# An antibody Fv against a bacterial YlxP-like protein

An aspartate interrupts a run of isoleucines on one strand of this bacterial YlxP-like protein. That strand and a neighbouring helix formed the site for an antibody Fv. All structures and binding outcomes here came from computational prediction, not experiment.

Target sequence: MIVGIANIKLKFFTPHSLKEKRQIVKSLISKIMQHNVSVAEVGENDKWQLCELGIAAVGSDKKIVDSTFNSILKQIEQDGRAEIIDINIEIL

Starting binder: VH: QVQLVQSGAEVKKPGASVKVSCKASGYLFGWFLIHWVRQAPGQGLEWMGWIDARNGDTNYTQMFQGRVTMTRDTSISTAYMEVSRLRSDDTAVYYCARGQRVRPRSNRMDVWGKGTTVTVSS VL: QSALTQPPSASGSPGQSVTISCTGTSSNIGYGDYVSWYQQHPGKAPKLMIYEVSKRPSGVPDRFSGSKSGNTASLTVSGLQAEDEADYYCSSLDRSGRVVFGGGTKLTVL

In silico complex, binder last:
């Protein structure tokens, strides 16, 4: 059993309030959860233009965990509402 | 474990070329930059440029614009840096280092290779 | 000729604090919050100690701190220990998106 943790920092360009930012974050979290992972906002909660997501993935080997995170990163990029500004990934 | 493993030391004559490799492991190579930084004997750090591992884009310092080529092979998670028309003052340790690919490009080089010594002597 | 100016040397006794300065221009240090500091022991690769002016990577002791005012960044090493004896380099992005380094400071622990 391999466990991976990702901390991903995002910057948004369009929200004009915390409420608008939180709607985008909830939408992204919903999409990310479809990869069979645990995901939550874990930082920058009080800022209009910033978000930190924490993601935990489980797989049978490192390749599976890496593939999951790569797919999530591609999904965020393709969604286009956020810019990925920092990536930190750890295999436990 | 995140690491960058560089190719071995090189001895070259003036006018030759050298190509240094940097193999990444333990992270998603295609989502980061690789910086190249050199250090001549007894001197400070000198930034040469970066390559974006995802798309192959490069940015070179102006001094190396005509002599350096940076490439990568994502299938083996390896970056390459080639210096042509070597001079004796290109004698240095050449490091690769991981950076974030977002804009503005980060100068946060958080993982470094051990360095590759290139000696240029006549 | 480094784009960023550091003192060539600094020193302190064990347990003291030392501050190393790094002066640039409005086009690099003063442009944004893109200052990093690197420690290098002889024969070793540089190690990231501070990024984004004042942030520490995991595993870097909190006795290393960074700050900036105008066009000058500072690294402070408190509670000096023998292993802190090394070369220290500041680094910044410039307006063109390129990286510039300081000339380095040799820190001696007396």

Binder residues are marked HC (heavy chain) or LC (light chain), and unmarked residues belong to the target. Numbering is sequential along each chain. Each step mutated the parent sequence, the best design so far, and was compared with it.

## The helix, the strand and their facing loops

Step 1 mutated HC Tyr27 to Arg in CDR-H1, HC Val102 to Met in CDR-H3 and LC Ser58 to Arg in CDR-L2. Only the valine had a steady contact, against Ile85. Scoring the trio suggested better binding, and it became the parent sequence.

In a shifted pose, HC Arg27 packed on Asn70 and hydrogen-bonded through its backbone to Asp66. HC Met102 lay along Ile84, Ile85 and Asp86, while LC Arg58 formed a salt bridge with Glu90. Added positive charge plausibly suited this acidic surface, though no mutation could be credited alone.

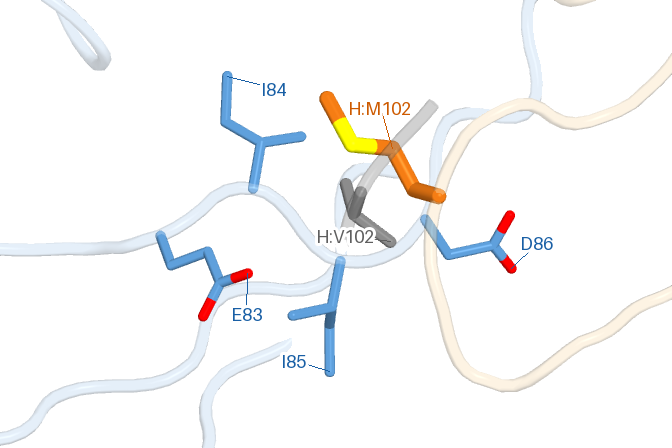
HC Val102 to Met near Glu83 to Asp86, with the old side chain gray, the new one orange and target residues blue. Throughout, dashed lines are the polar contacts of just the one model drawn; the discussion ignores those that don't recur across predictions.

Step 2 changed HC Leu28 to Thr and HC Phe32 to His in CDR-H1. The leucine had packed on Asp66, Phe69, Asn70 and Ile89, and the phenylalanine on Ile87. The predicted outcome was a gain in binding, and both were carried forward.

HC Thr28 kept the packing and added side-chain and backbone hydrogen bonds to Asp66, while HC His32 only grazed Ile87 and Ile89. Threonine offers both a methyl and a hydroxyl, which may suit this partly polar patch. Elsewhere, HC Val2 gained packing on Ile91.

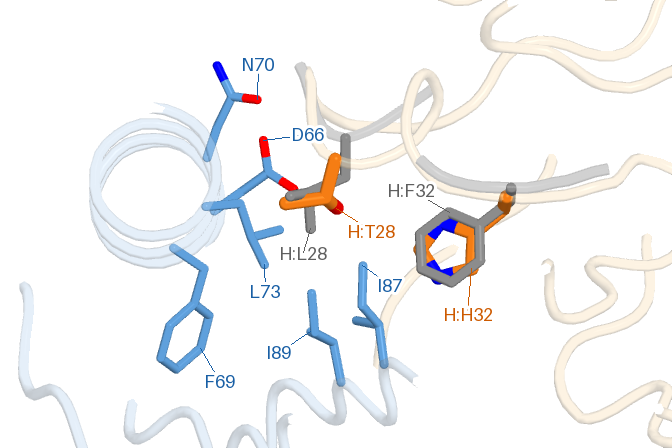
HC Leu28 to Thr and HC Phe32 to His with Asp66, Phe69, Ile87 and Ile89.

Step 3 combined HC Arg27 to Tyr with HC Arg54 to Gly in CDR-H2. The first arginine had contacted Asp66 and Asn70, and the second had paired with Glu77. Following these mutations, the binder was predicted to bind far more weakly, so the parent sequence stayed. No reliable pose emerged. Losing two positive charges beside an acidic helix was a possible cause.

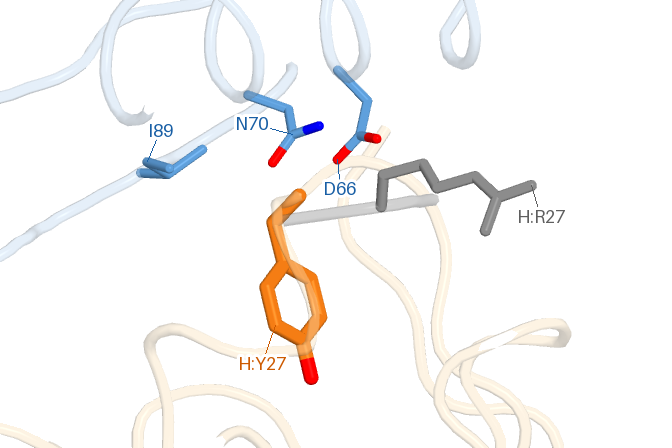
HC Arg27 to Tyr, laid onto the earlier pose, near Asp66, Asn70 and Ile89.

Step 4 mutated HC Gly26 to Ser in CDR-H1 and HC Arg103 to Ser in CDR-H3. The glycine had brushed Asp66, while the arginine had a salt bridge to Glu83 and hydrogen bonds to the backbone of Ile84 and Ile85. The pair greatly weakened predicted binding and was dropped.

HC Ser26 hydrogen-bonded to Asp66, but HC Ser103 made no steady contact, and the HC N-terminus let go of Lys62 and Ile91. One new bond apparently could not offset these losses.

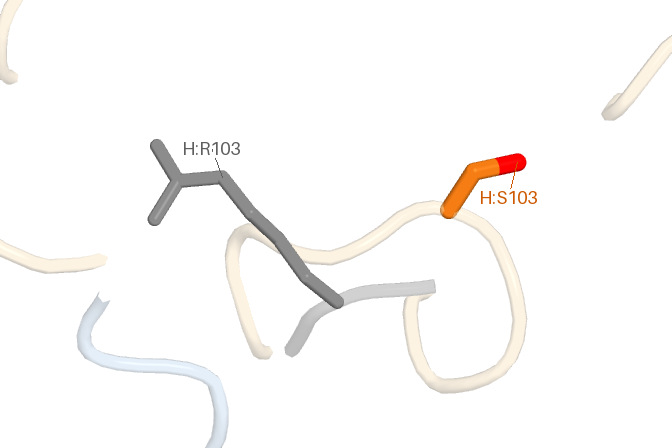
HC Arg103 to Ser, with the old binder laid onto the new pose and no target residue close enough to draw.

## Around Asp86

Step 5 paired HC Arg27 to Tyr with HC Arg108 to Phe in CDR-H3. These arginines had met Asp66 and Asn70 on the helix and Asp86 on the strand, respectively. Scoring suggested much poorer binding, and the variant was discarded. Its pose was uncertain, but phenylalanine could not have replaced the salt bridge to Asp86.

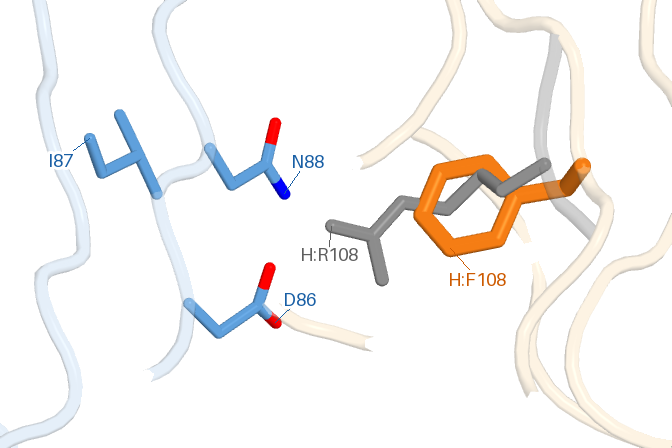
HC Arg108 to Phe, laid onto the earlier pose, beside Asp86, Ile87 and Asn88.

Step 6 changed HC Met102 to Tyr and HC Arg103 to Met. The methionine by then packed only on Asp86, and the arginine held Glu83, Ile84 and Ile85. The computed outcome was a large loss of binding, and neither was kept. No dependable pose was found, so crowding by the ring and loss of charge both remained possible explanations.

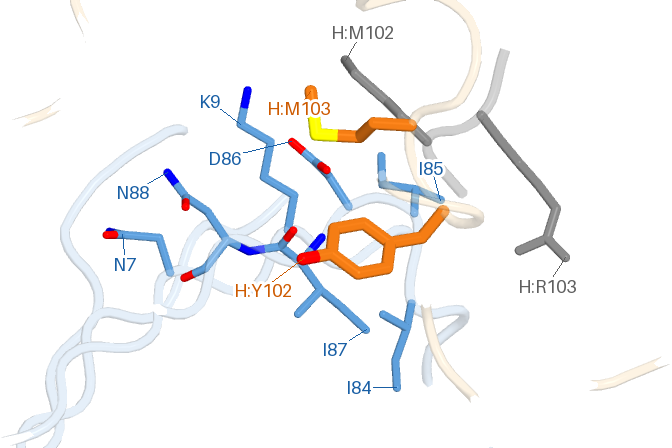
HC Met102 to Tyr and HC Arg103 to Met, laid onto the earlier pose, near Ile84 to Asn88.

Step 7 mutated HC Arg54 to Ser, HC Arg108 to Tyr and, also in CDR-H3, HC Asp110 to Phe. The arginines had paired with Glu77 and Asp86, and the aspartate had skimmed Asn88. Afterwards, the binder was expected to bind far more weakly, and the set was rejected. It could not be placed reliably, perhaps because two salt bridges went at once.

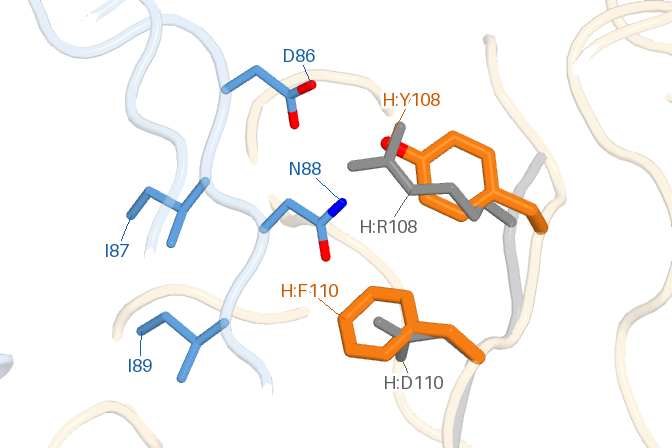
HC Arg108 to Tyr and HC Asp110 to Phe, laid onto the earlier pose, near Asp86 to Ile89.

Step 8 changed only HC Arg108, the partner of Asp86, to Leu. This sharply weakened predicted binding and was not retained. The pose was again uncertain. Leucine offers a carboxylate neither charge nor hydrogen bonds, and as a lone mutation it implicated this position directly.

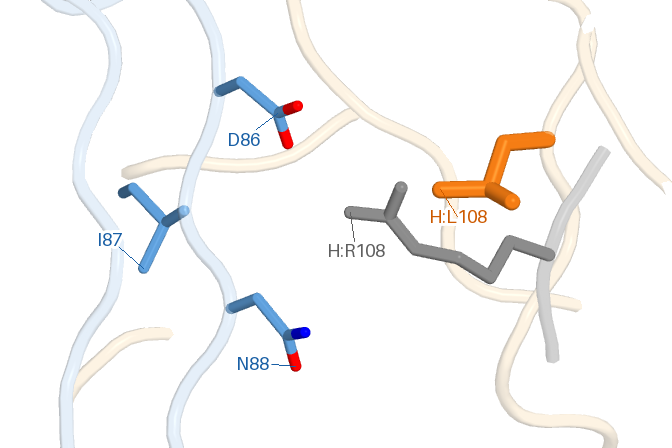
HC Arg108 to Leu beside Asp86, Ile87 and Asn88.

Step 9 mutated HC Arg27 to Ile and HC Arg108 to Glu, replacing the residue against Asp66 and Asn70 and the one paired with Asp86. Scoring pointed to far poorer binding, and the parent sequence stood. No trustworthy pose resulted, though a glutamate would probably have repelled Asp86.

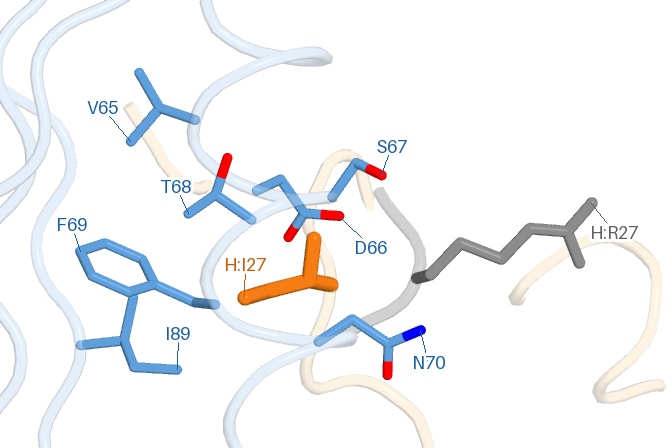
HC Arg27 to Ile, laid onto the earlier pose, near Asp66, Phe69 and Asn70.

## From Asp66 to the strand's far end

Step 10 combined HC Thr28 to Leu, HC Met102 to Leu and LC Arg58 to Ser. The threonine had bonded to Asp66 and packed around Phe69, the methionine had touched Asp86, and the arginine had met Glu90 and Leu92. The predicted outcome was a steep loss of binding, so all were dropped.

HC Leu28 kept the packing without the hydrogen bonds, and HC Leu102 lay on Ile84, Ile85 and Ile87. LC Ser58 hydrogen-bonded to Glu90 but lacked the salt bridge. Hydrophobic contact seemingly could not replace the lost polar interactions.

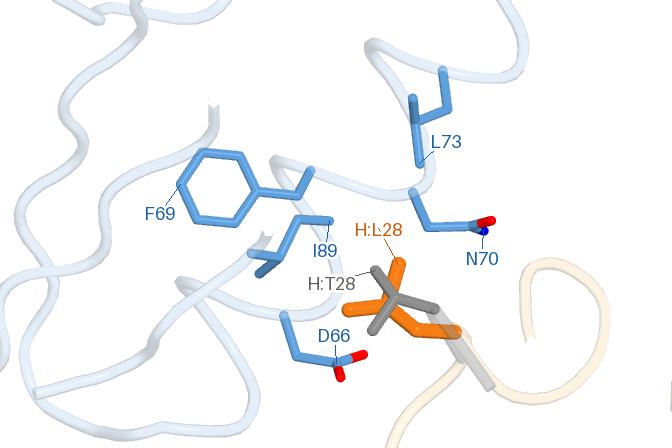
HC Thr28 to Leu among Asp66, Phe69, Asn70, Leu73 and Ile89.

Step 11 mutated HC Arg98 to His at the base of CDR-H3, where the arginine had hydrogen-bonded to the backbone of Ile89. Following this mutation, modelled binding was far weaker, and it was set aside. No convincing pose remained. Histidine was probably too short to make the same bond.

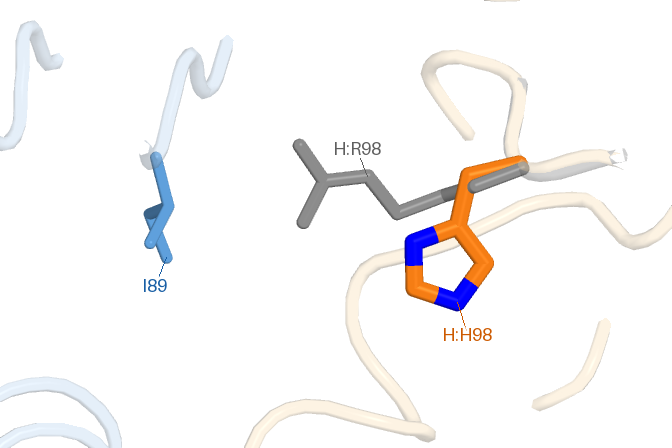
HC Arg98 to His, laid onto the earlier pose, near Ile89.

Step 12 tried HC Arg98 to Tyr, at the same contact with Ile89. This greatly weakened predicted binding and was also discarded. With no reliable pose for either ring, arginine's flexible reach to the backbone seemed important, though it might also have supported the loop.

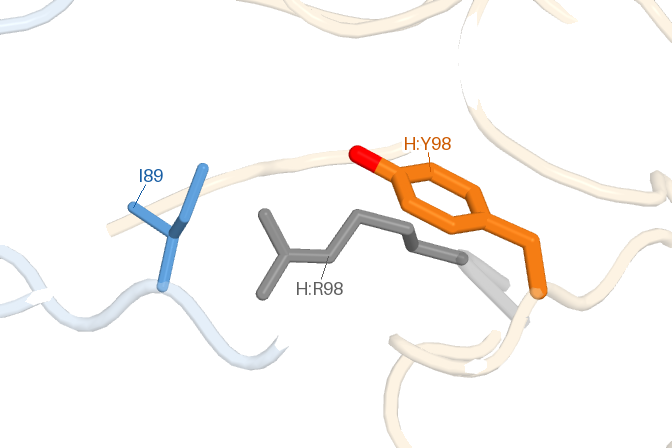
HC Arg98 to Tyr near Ile89.

Step 13 changed HC Arg101 to Ile in CDR-H3 and LC Arg58 to Lys. The former had grazed Ile85, while the latter had paired with Glu90 and packed on Leu92. Scoring suggested much poorer binding, and neither was kept. The pose was uncertain, and the old contacts did not readily explain the loss, since lysine preserves the charge.

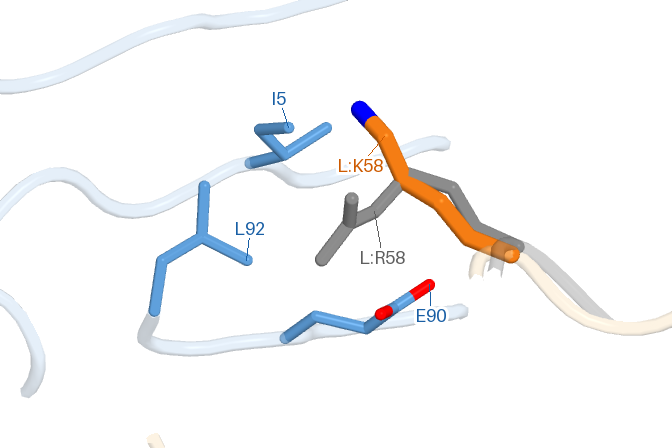
LC Arg58 to Lys, laid onto the earlier pose, near Ile5, Glu90 and Leu92.

## CDR-H3 along the isoleucines

Step 14 returned HC Met102, which packed on Asp86, to Val. The computed outcome was a gain in binding, giving a new parent sequence.

HC Val102 packed on Ile85, Asp86 and Ile87, and HC Gln100 regained a hydrogen bond to the backbone of Ile87. HC Arg103 gave up Glu83 and Ile85 to rest on Asp86, so its earlier contacts were evidently dispensable. The compact valine may have seated the loop better, which suggested that step 1 owed its gain to the arginines.

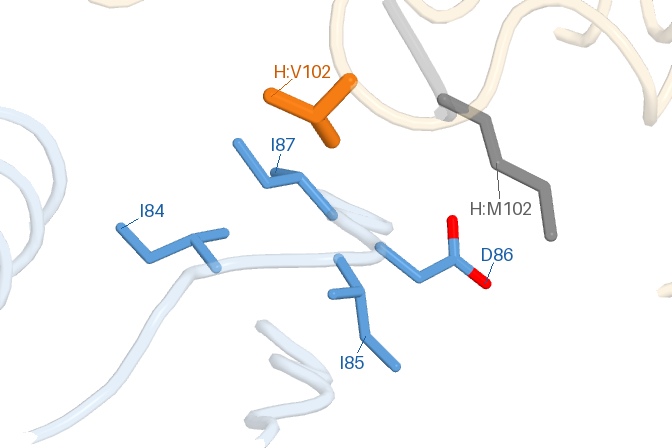
HC Met102 to Val, with the old binder laid onto the new pose, beside Ile84 to Ile87.

Step 15 mutated HC Arg27 to Tyr and HC Arg103 to Phe, which had touched Asp66 and Asn70, and Asp86, respectively. With these mutations, the binder was predicted to bind far more weakly, and they were rejected. No firm pose emerged. Neutral rings may have suited these acidic neighbours less well than arginines.

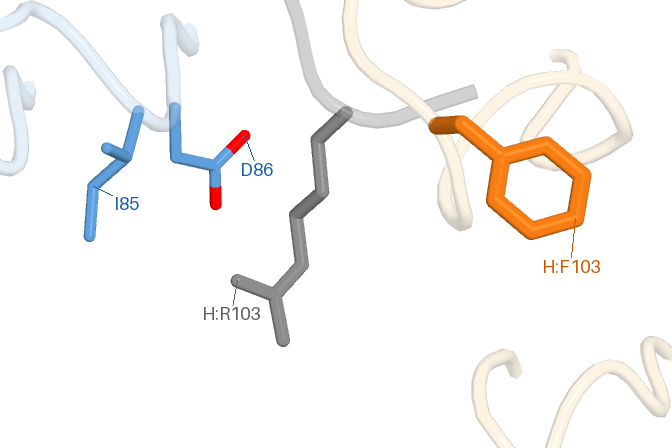
HC Arg103 to Phe, laid onto the earlier pose, near Ile85 and Asp86.

Step 16 shortened HC Gln100 to Asn in CDR-H3, where the glutamine had bonded to the backbone of Ile87. This strengthened predicted binding and joined the parent sequence. HC Asn100 kept that bond and added one to Asp86. Being one methylene shorter probably placed the amide where it could serve both.

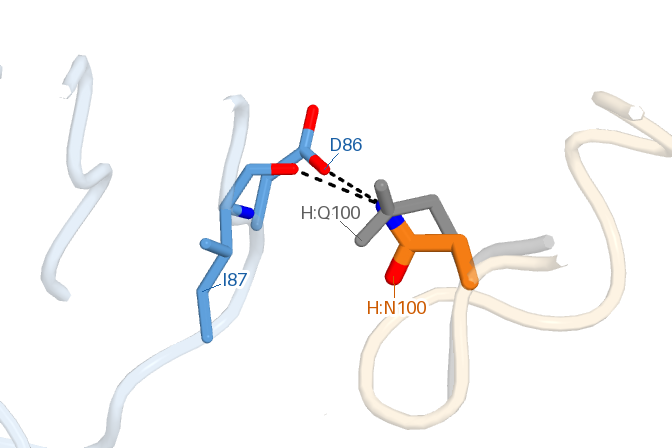
HC Gln100 to Asn with Asp86 and Ile87.

Step 17 changed HC Thr28 to Ile and HC Asn100 to Leu. The threonine had hydrogen-bonded to Asp66, and the asparagine to Asp86 and Ile87. Scoring indicated far poorer binding, and the pair was dropped.

HC Ile28 retained the packing and its backbone bond, while HC Leu100 merely packed on Ile87. The shapes were similar, so the missing side-chain hydrogen bonds were the likely cause.

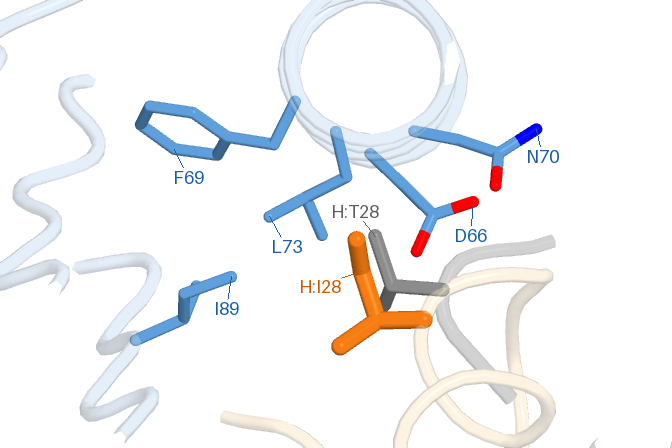
HC Thr28 to Ile among Asp66, Phe69, Asn70, Leu73 and Ile89.

Step 18 mutated HC Arg108, still paired with Asp86, to Lys. The predicted outcome was a large loss of binding, so the arginine stayed.

The pose shifted, HC Lys108 bonded to Asn88 instead, and HC Asn100 lost its bond to Ile87. Charge alone was apparently insufficient, and arginine's length and flat guanidinium group may have been needed to hold Asp86.

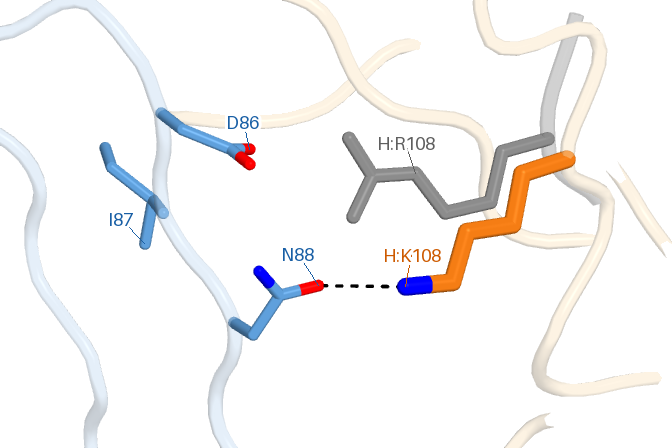
HC Arg108 to Lys beside Asp86, Ile87 and Asn88.

## The whole interface

The best design came from step 16, with a confidently modelled interface and far better predicted binding than the start. Its new residues were HC Arg27, HC Thr28, HC His32, HC Asn100 and LC Arg58.

Final binder: VH: QVQLVQSGAEVKKPGASVKVSCKASGRTFGWHLIHWVRQAPGQGLEWMGWIDARNGDTNYTQMFQGRVTMTRDTSISTAYMEVSRLRSDDTAVYYCARGNRVRPRSNRMDVWGKGTTVTVSS VL: QSALTQPPSASGSPGQSVTISCTGTSSNIGYGDYVSWYQQHPGKAPKLMIYEVSKRPRGVPDRFSGSKSGNTASLTVSGLQAEDEADYYCSSLDRSGRVVFGGGTKLTVL

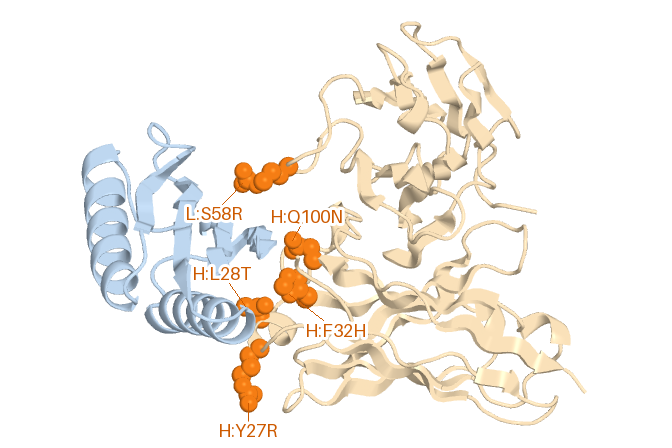
The final complex, with the target pale blue, the binder pale orange and side chains that differ from the start as orange spheres.

The predictions favored precise polar contacts along the strand. Single mutations supported HC Arg108 at Asp86, HC Arg98 at the Ile89 backbone, a short amide at HC 100 and a compact valine at HC 102.

Evidence from combined mutations was less direct. It favored a small hydroxyl-bearing residue at HC 28 for Asp66, with arginines at HC 27, HC 54, HC 103 and LC 58 facing acidic residues. HC Trp31, never varied, bonded to Asn70 and packed across helix and strand.

The predictions argued against trading these polar side chains for hydrophobic ones, removing positive charge near the carboxylates, or treating lysine as interchangeable with arginine.